A nanobody against a YdhG-like domain-containing protein

A tryptophan on a loop of the target offered a binder both a broad aromatic surface to lean on and a backbone to hydrogen-bond with. It belonged to a YdhG-like domain-containing protein from Actinomycetes, and the binder was a nanobody. None of these designs was made or assayed, so all structures and binding effects are predictions.

Target sequence: MGKPQTVDEYIGGFAGQGRELLEQVRALVLDAVPAASEAIKWGHPAWVHPSGTILFMVSGHTKHANVVFTPSTREAFDADLADFATGKGSVKLPYGRPVPGDLLRRMMAFRVREHEDDGVLWM

Starting nanobody: QLQLVESGGGLVQAGGSLRLSCTASGSYDIIGWFRQGPGKEREFVAVIYAYDGNTYYVDSVKGRFTISRDNAKNTLYLQMNSLKSEDTAVYYCAAEKDYDLGHFDYWGKGTRVTVSS

A model of the two together, with the target as the first chain:
């Protein structure tokens, strides 16, 4: 199996609850940030602002997925994320648990706003 | 705490080659190279995934640079061929855990590469 070149191909490599969760996150981004374009960056799904900056990324793993934001966005939601495992910019979503859709929408809105208003880049 | 130590920088003529090394003191999920040219922002160069060995490069170095690992020595390499003056930069080894996809927690001190015409 070659490296995925599209988000469809990436998600197609998953089955069961993993595929289901990744599809839910993809749909959430499409609804929350319709102006973003899909891409594969470093082998993983990315959603890119019309300006060219990465807004969010996801990665799928054996028992969870990461939804990845900037560190500044993730830090802004520390209190709301108290019950989640997190990395520097990531939120870990265990397979088989409800996707926290309202929280993720707020984080996506914050990330878009920080880029458009303050010029925060991915790196 | 994961420590990264780069070596191999130096002065090289345009068109020449140079190999950078980075020795890691522990495990990581993603490791790679970034660079910062004079008066420029730091930019991504290349990464390798510890799990599957897949590699990814910025477009400007594709076909010229090769990232690789020696797992027995826990050492990362960047083979730089066909060097250009615009490759002049301090090159940093960087690593992350948690698959934060570009938000690296561990950085070396850097090694300088100067490409002369």
């Amino acid at each position: 199996m070659g490296k995925p070149q599209t988000v469809d191909e990436y998600i197609g490599g998953f089955a069961g609850q993993g595929r289901e969760l990744l599809e839910q996150v993809r749909a959430l981004v499409l609804d929350a940030v319709p102006a973003a374009s899909e891409a594969i960056k470093w082998g993983h799904p990315a959603w890119v602002h019309p300006s060219g900056t990465i807004l969010f990324m996801v990665s799928g793993h054996t028992k969870h997925a990461n939804v990845v934001f900037t560190p500044s966005t993730r830090e802004a939601f520390d209190a709301d994320l108290a019950d989640f495992a997190t990395g520097k910019g990531s939120v870990k979503l265990p397979y088989g648990r409800p996707v926290p859709g309202d929280l993720l929408r707020r984080m996506m809105a914050f990330r878009v706003r920080e880029h458009e208003d303050d010029g925060v880049l991915w790196m | 705490q994961l420590q990264l130590v780069e070596s191999g920088g130096g002065l090289v003529q345009a068109g020449g080659s140079l190999r950078l090394s980075c020795t890691a003191s522990g495990s990581y999920d993603i490791i790679g190279w970034f660079r910062q040219g004079p008066g420029k922002e730091r930019e991504f160069v290349a990464v390798i995934y510890a799990y599957d060995g897949n590699t990814y490069y910025v477009d400007s170095v594709k076909g010229r640079f090769t990232i690789s690992r020696d797992n027995a020595k826990n050492t990362l390499y960047l083979q730089m061929n066909s060097l250009k003056s615009e490759d002049t930069a301090v090159y940093y080894c960087a690593a992350e855990k948690d698959y934060d996809l570009g938000h690296f927690d561990y950085w070396g001190k850097g090694t300088r590469v100067t490409v002369s015409s």

Numbering runs sequentially along each chain and follows no antibody scheme. The tryptophan, target Trp42, met binder Phe44, Tyr49 and Tyr56. The nanobody's third hypervariable loop, CDR3, reached the target's strands, its Gly87 to Gly89 loop and Trp122 near its C terminus. Each candidate carried substitutions made in the incumbent, the best design up to that point.

With Y49H+H103D in the binder, predicted affinity fell sharply. Binder Tyr49 had hydrogen-bonded to target His44 and the Trp42 backbone, while binder His103 had bonded to the backbones of target Phe69 and Trp122 and rested against Pro71, Lys88 and Trp122. Aspartate has no ring and ordinarily no side-chain hydrogen to donate, which may have mattered, but the candidate could not be placed reliably. The starting design stayed.

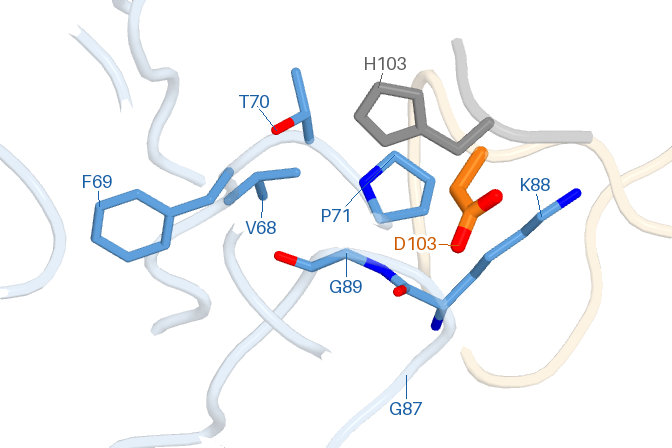
H103D is overlaid on the earlier pose, with the old side chain gray, the new one orange and target residues, including Phe69, Pro71 and Lys88, blue. The close-ups each come from a single predicted structure, whose polar contacts are dashed; the discussion ignores those that don't recur across predictions.

The V47Y+Y49R variant seemed, in the model, to bind less strongly than the incumbent. Binder Val47 had lacked a steady contact, whereas Tyr47 touched target Trp42 and bonded to the Trp42 and Gly43 backbones. Binder Phe104 also reached Trp42. Arg49 kept the contacts with target His44 but lost the backbone bond to Trp42. A positive charge beside the histidine may have offset the gains, and the pair was dropped.

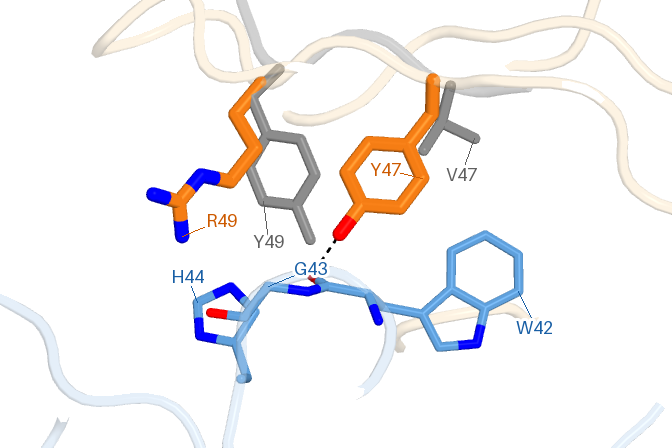
V47Y+Y49R is shown beside target Trp42, Gly43 and His44.

When L101V+G102V was introduced into the incumbent, predicted binding declined steeply. Binder Leu101 had reached His44, Met57 and Val68 on the target's strands, and binder Gly102 had only grazed the target. Valine is shorter than leucine and restricts the backbone far more than glycine, so either change could have disturbed CDR3. No dependable structure emerged to settle the matter.

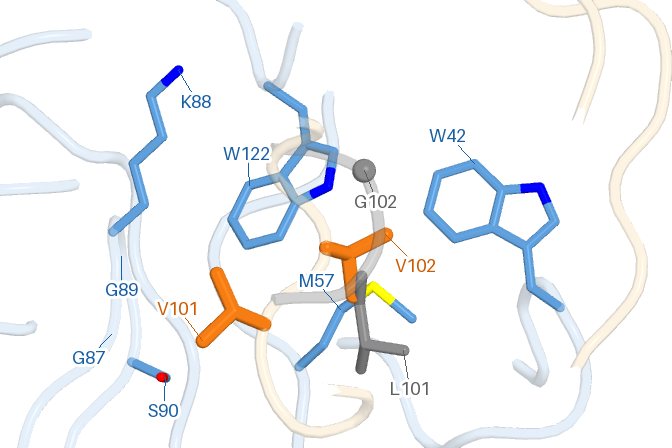
L101V+G102V is laid onto the earlier pose, near target Trp42, Met57 and Trp122.

Per the model, Y56R+D98S probably lowered affinity. Binder Tyr56 had lain against target Lys3, Trp42 and Gly43, and binder Asp98 had formed a salt bridge with target Lys92. The new arrangement was uncertain, but adding a positive charge near one lysine and removing a negative charge from another were both plausible costs.

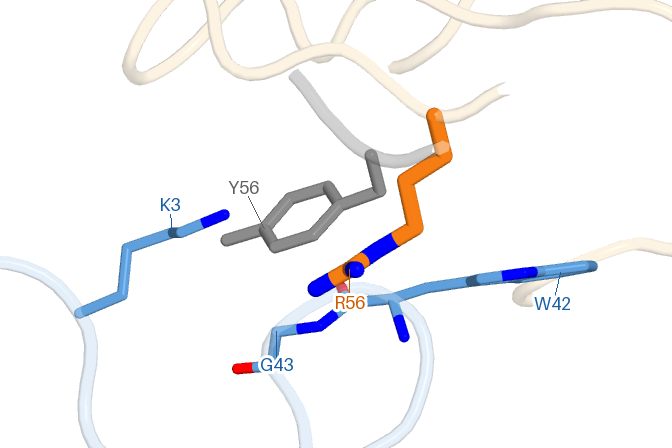
Y56R is shown with target Lys3, Trp42 and Gly43.

Once the binder carried T55Q+H103L, its computed affinity fell. Binder Thr55 had bonded to target Lys3 through its backbone, which glutamine could in principle also do. Leucine, however, could not supply the polar ring of His103. This suggested a cause without isolating one, and the candidate's position on the target remained unresolved.

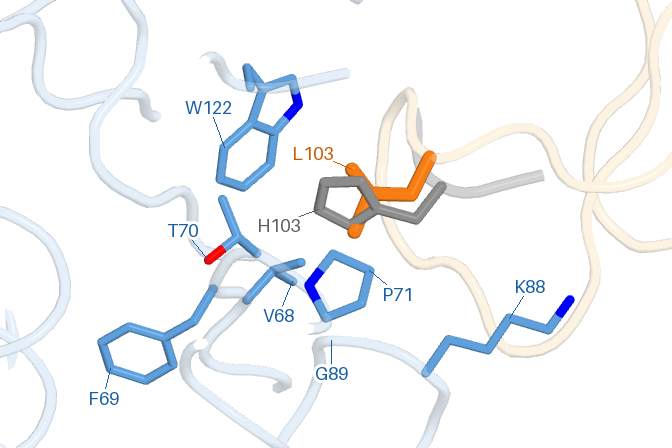
H103L is shown among target Phe69, Pro71, Lys88 and Trp122.

The L101W+H103D variant appeared in the prediction to bind far less strongly than the incumbent. Tryptophan may have been too bulky for the space binder Leu101 had filled against target His44, Met57 and Val68, and aspartate again removed the ring at 103. The modelled complex was too doubtful to yield new contacts.

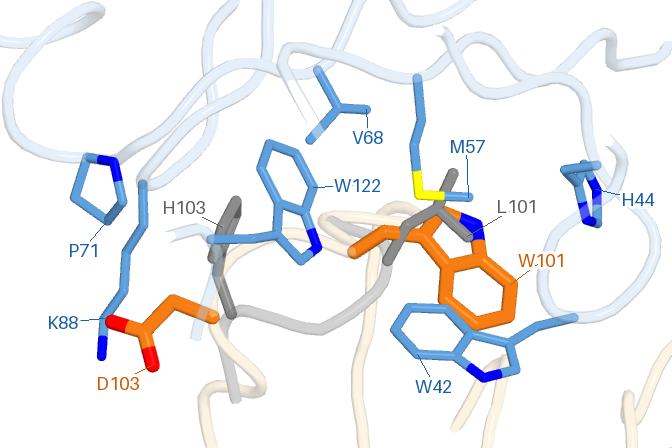
L101W+H103D is shown with target His44, Met57, Val68 and Trp122.

When Y99F+H103Y entered the incumbent, modelled binding declined greatly. Binder Tyr99, which had touched target His61, lost only a hydroxyl, while His103 gave way to a larger ring with its polar group farther out. No trustworthy pose was found, but keeping both positions aromatic was evidently insufficient.

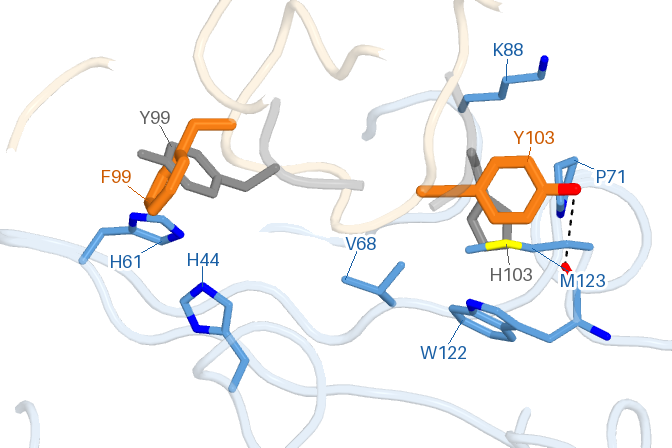
Y99F+H103Y is shown near target His44, His61, Pro71 and Trp122.

According to the model, Y49T+Y56L probably reduced affinity. Binder Thr49 kept no steady hold on target Trp42 or His44, and Leu56 retained Trp42 but lost target Lys3 and Gly43. Binder Val47 and Asp105 gained packing on target Trp42 and Lys88, respectively, apparently too little to replace what the tyrosines had provided.

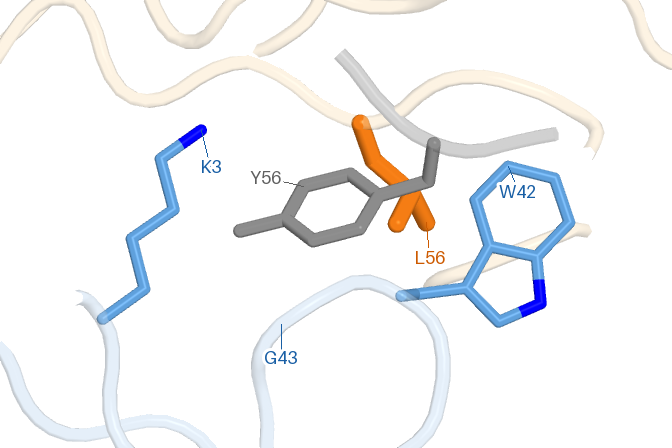
Y56L is shown beside target Lys3, Trp42 and Gly43.

With Y99S+H103T in the binder, expected affinity fell a long way. Small hydroxyl-bearing side chains replaced the rings that had met target His61 from position 99 and target Pro71, Lys88 and Trp122 from position 103. Lost packing was a reasonable inference, although the model could not seat this candidate with confidence.

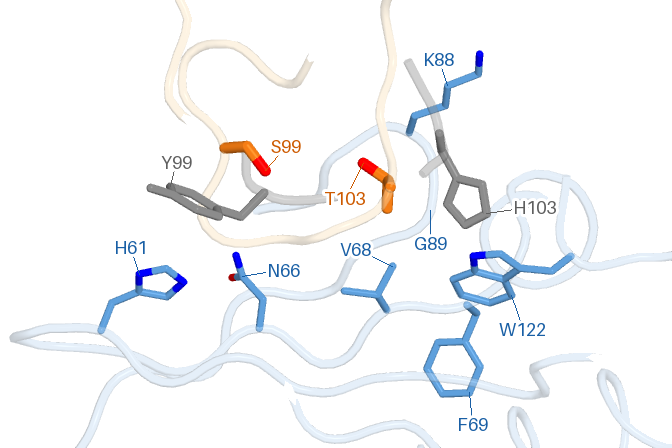
Y99S+H103T is shown with target His61, Phe69, Lys88 and Trp122.

The Y99Q+D100Y variant seemed, by calculation, to bind more weakly than the incumbent. Binder Asp100 had hydrogen-bonded to the backbones of target Lys88, Gly89 and Ser90 and to the Ser90 side chain, a setting well suited to a carboxylate. Tyr100 lay against target His61 instead, while Gln99 took over binder Asp98's contacts with target Asn66 and Gly87. Binder Leu101 also lost its backbone bond to target Trp122. This stretch of CDR3 had apparently slipped by a residue.

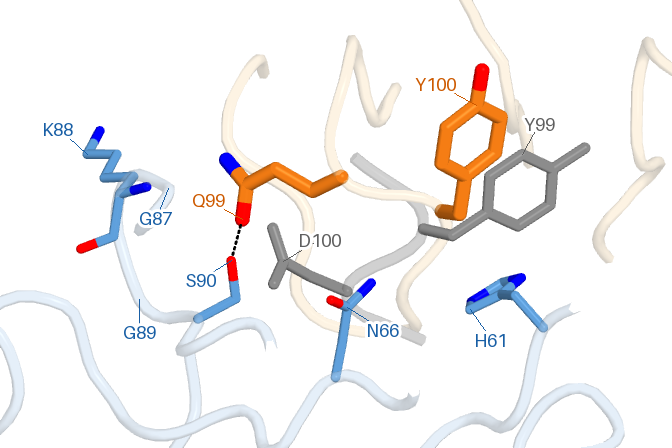
Y99Q+D100Y is shown with the old binder laid onto the new pose, near target His61, Asn66 and Gly87 to Ser90.

When D100E+L101F was introduced, predicted binding declined. Binder Glu100 preserved the aspartate's contacts, and Phe101 added target Trp42 and Ser59 to those of leucine, while binder Asp98 lost its packing on target Gly87. The contacts did not readily explain the decline, though the larger side chains may have strained the loop. The starting design remained the incumbent.

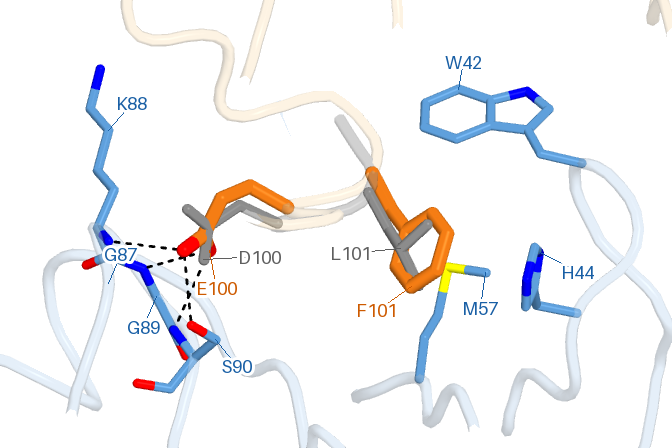
D100E+L101F is shown among target Trp42, His44, Met57 and Gly87 to Ser90.

Per the model, Y49D+Y51E probably boosted affinity. Binder Asp49 gave up the tyrosine's hydrogen bonds and only brushed target His44. Glu51 just reached target His61, where Tyr51 had made no steady contact. Added negative charge might have suited a site bearing lysines and histidines, but the contacts themselves did not account for the gain. This candidate became the incumbent, carrying both substitutions forward.

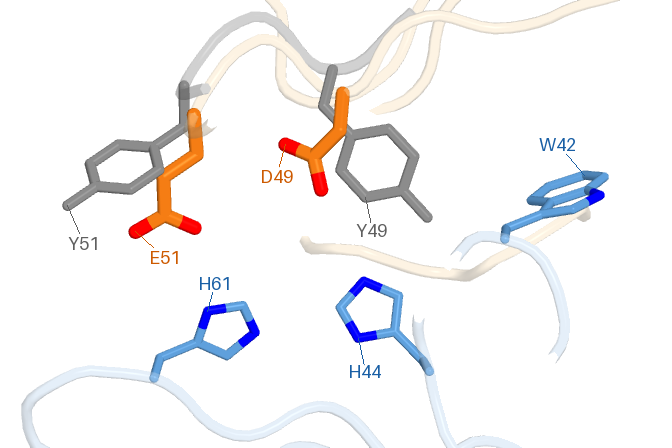
Y49D+Y51E is shown with target Trp42, His44 and His61.

Once the binder carried G102E+H103S, its predicted affinity fell heavily. Binder Gly102 had skimmed target Trp42, Trp122 and Met123, largely nonpolar company for a glutamate, and serine was probably too short to span the contacts of His103. The resulting pose was unreliable, and neither substitution was kept.

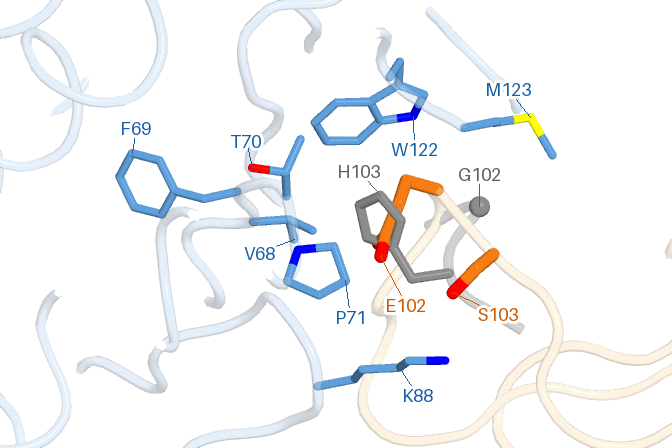
G102E+H103S is shown near target Phe69, Pro71, Trp122 and Met123.

The Y56V+D105T variant appeared, as modelled, to bind less strongly than the incumbent. Binder Val56 touched target Trp42 but no longer Lys3 or Gly43, and Thr105 could not keep the aspartate's salt bridge with target Lys88. Binder Asn54 gained a hydrogen bond to Lys3, but binder Thr55 lost its own, and Phe44 came away from Trp42. Either substitution could have been costly.

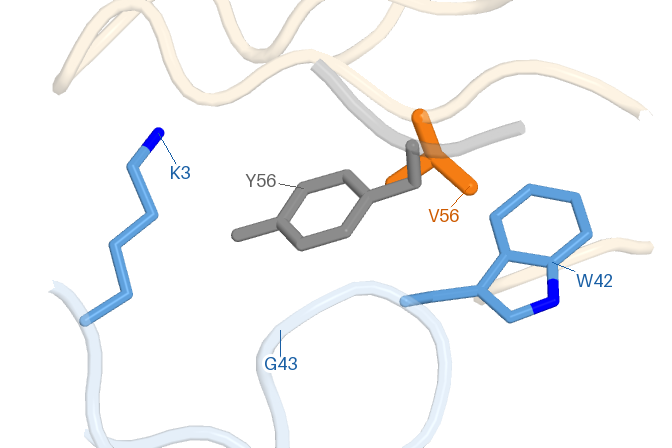
Y56V is shown beside target Lys3, Trp42 and Gly43.

When D49S+Y56V was introduced into the incumbent, computed binding declined sharply. Binder Val56 again retained only target Trp42, and Ser49 lost even the aspartate's faint contact with target His44. The recurrence cast suspicion on valine at 56, although these contacts did not explain why this pair fared so much worse.

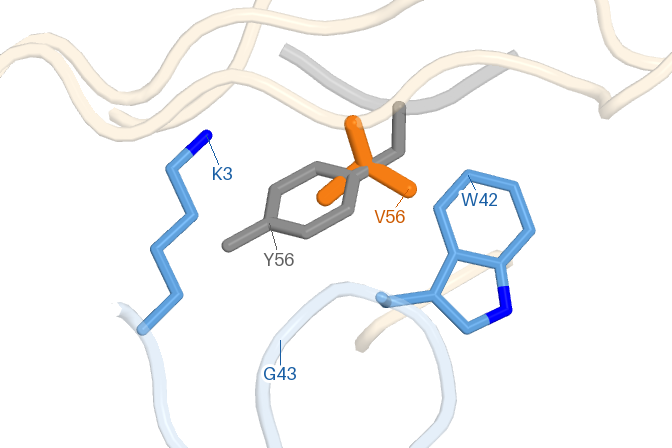
Y56V is shown with target Lys3, Trp42 and Gly43.

By the model's estimate, D49F+N54G probably raised affinity by a wide margin. Binder Phe49 packed against target Trp42 and His44, where aspartate had hardly made contact, while Gly54 gave up the asparagine's packing on target Lys3. Binder Tyr99 gained a hydrogen bond to His44 and packing on His44 and Ser59, and binder Leu101 lost target Val68. A nonpolar ring plausibly suited its aromatic neighbours, and glycine may have eased a turn, but their contributions could not be separated. The candidate became the incumbent.

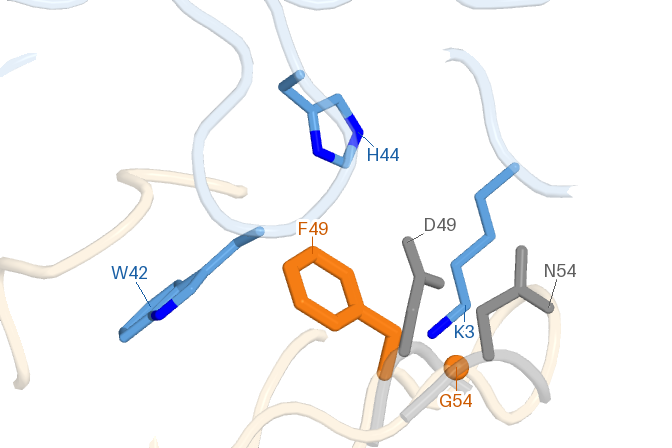
D49F+N54G is shown near target Lys3, Trp42 and His44.

With Y99F+H103Y in this incumbent, predicted affinity fell steeply. Binder Phe99 kept its packing but, lacking the hydroxyl, lost the hydrogen bond to target His44. Tyr103 retained target Pro71 and Trp122 and added Thr70 and Met123, but lost Lys88 and the bond to the Phe69 backbone. Binder Phe104 also lost a backbone bond to Lys88. Extra packing seemed a poor exchange for well-placed hydrogen bonds, and the pair was dropped.

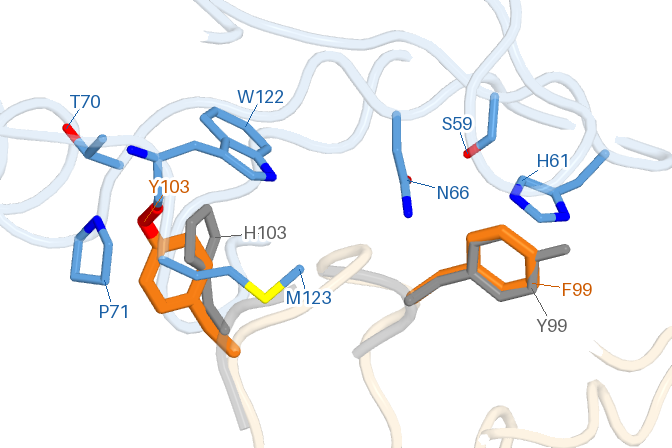
Y99F+H103Y is shown among target Ser59, His61, Pro71 and Trp122.

The best design overall differed from the start by Y49F+Y51E+N54G. It was predicted to bind far more strongly, and its interface was modelled with confidence.

Final nanobody: QLQLVESGGGLVQAGGSLRLSCTASGSYDIIGWFRQGPGKEREFVAVIFAEDGGTYYVDSVKGRFTISRDNAKNTLYLQMNSLKSEDTAVYYCAAEKDYDLGHFDYWGKGTRVTVSS

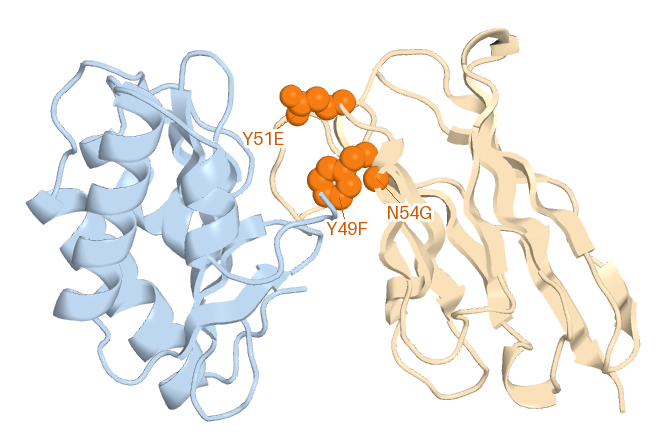
The whole final complex is shown with the target pale blue, the binder pale orange and the Y49F+Y51E+N54G side chains as orange spheres.

The predictions favored a binder that kept its closely fitted CDR3. That meant aspartate at 100 for the target's Lys88 to Ser90 backbone, leucine at 101 against target His44 and Met57, glycine at 102, and histidine at 103 bridging the backbones of target Phe69 and Trp122. Binder Asp98, Tyr99 and Asp105 added polar links to target Asn66, His44 and Lys88, respectively. Every candidate that altered this loop lost ground, even with conservative changes, although paired substitutions left each position's share uncertain.

Around target Trp42 and His44, the predictions favored aromatic cover from binder Phe44, Phe49, Tyr56 and Phe104, with glutamate at 51 and glycine at 54 alongside. Position 49 did not strictly require a ring, since aspartate also appeared in an improved design. The changes to avoid were replacing binder His103, resizing positions 100 to 102, trading Tyr56 for a smaller aliphatic side chain, and placing arginine at 49 or 56.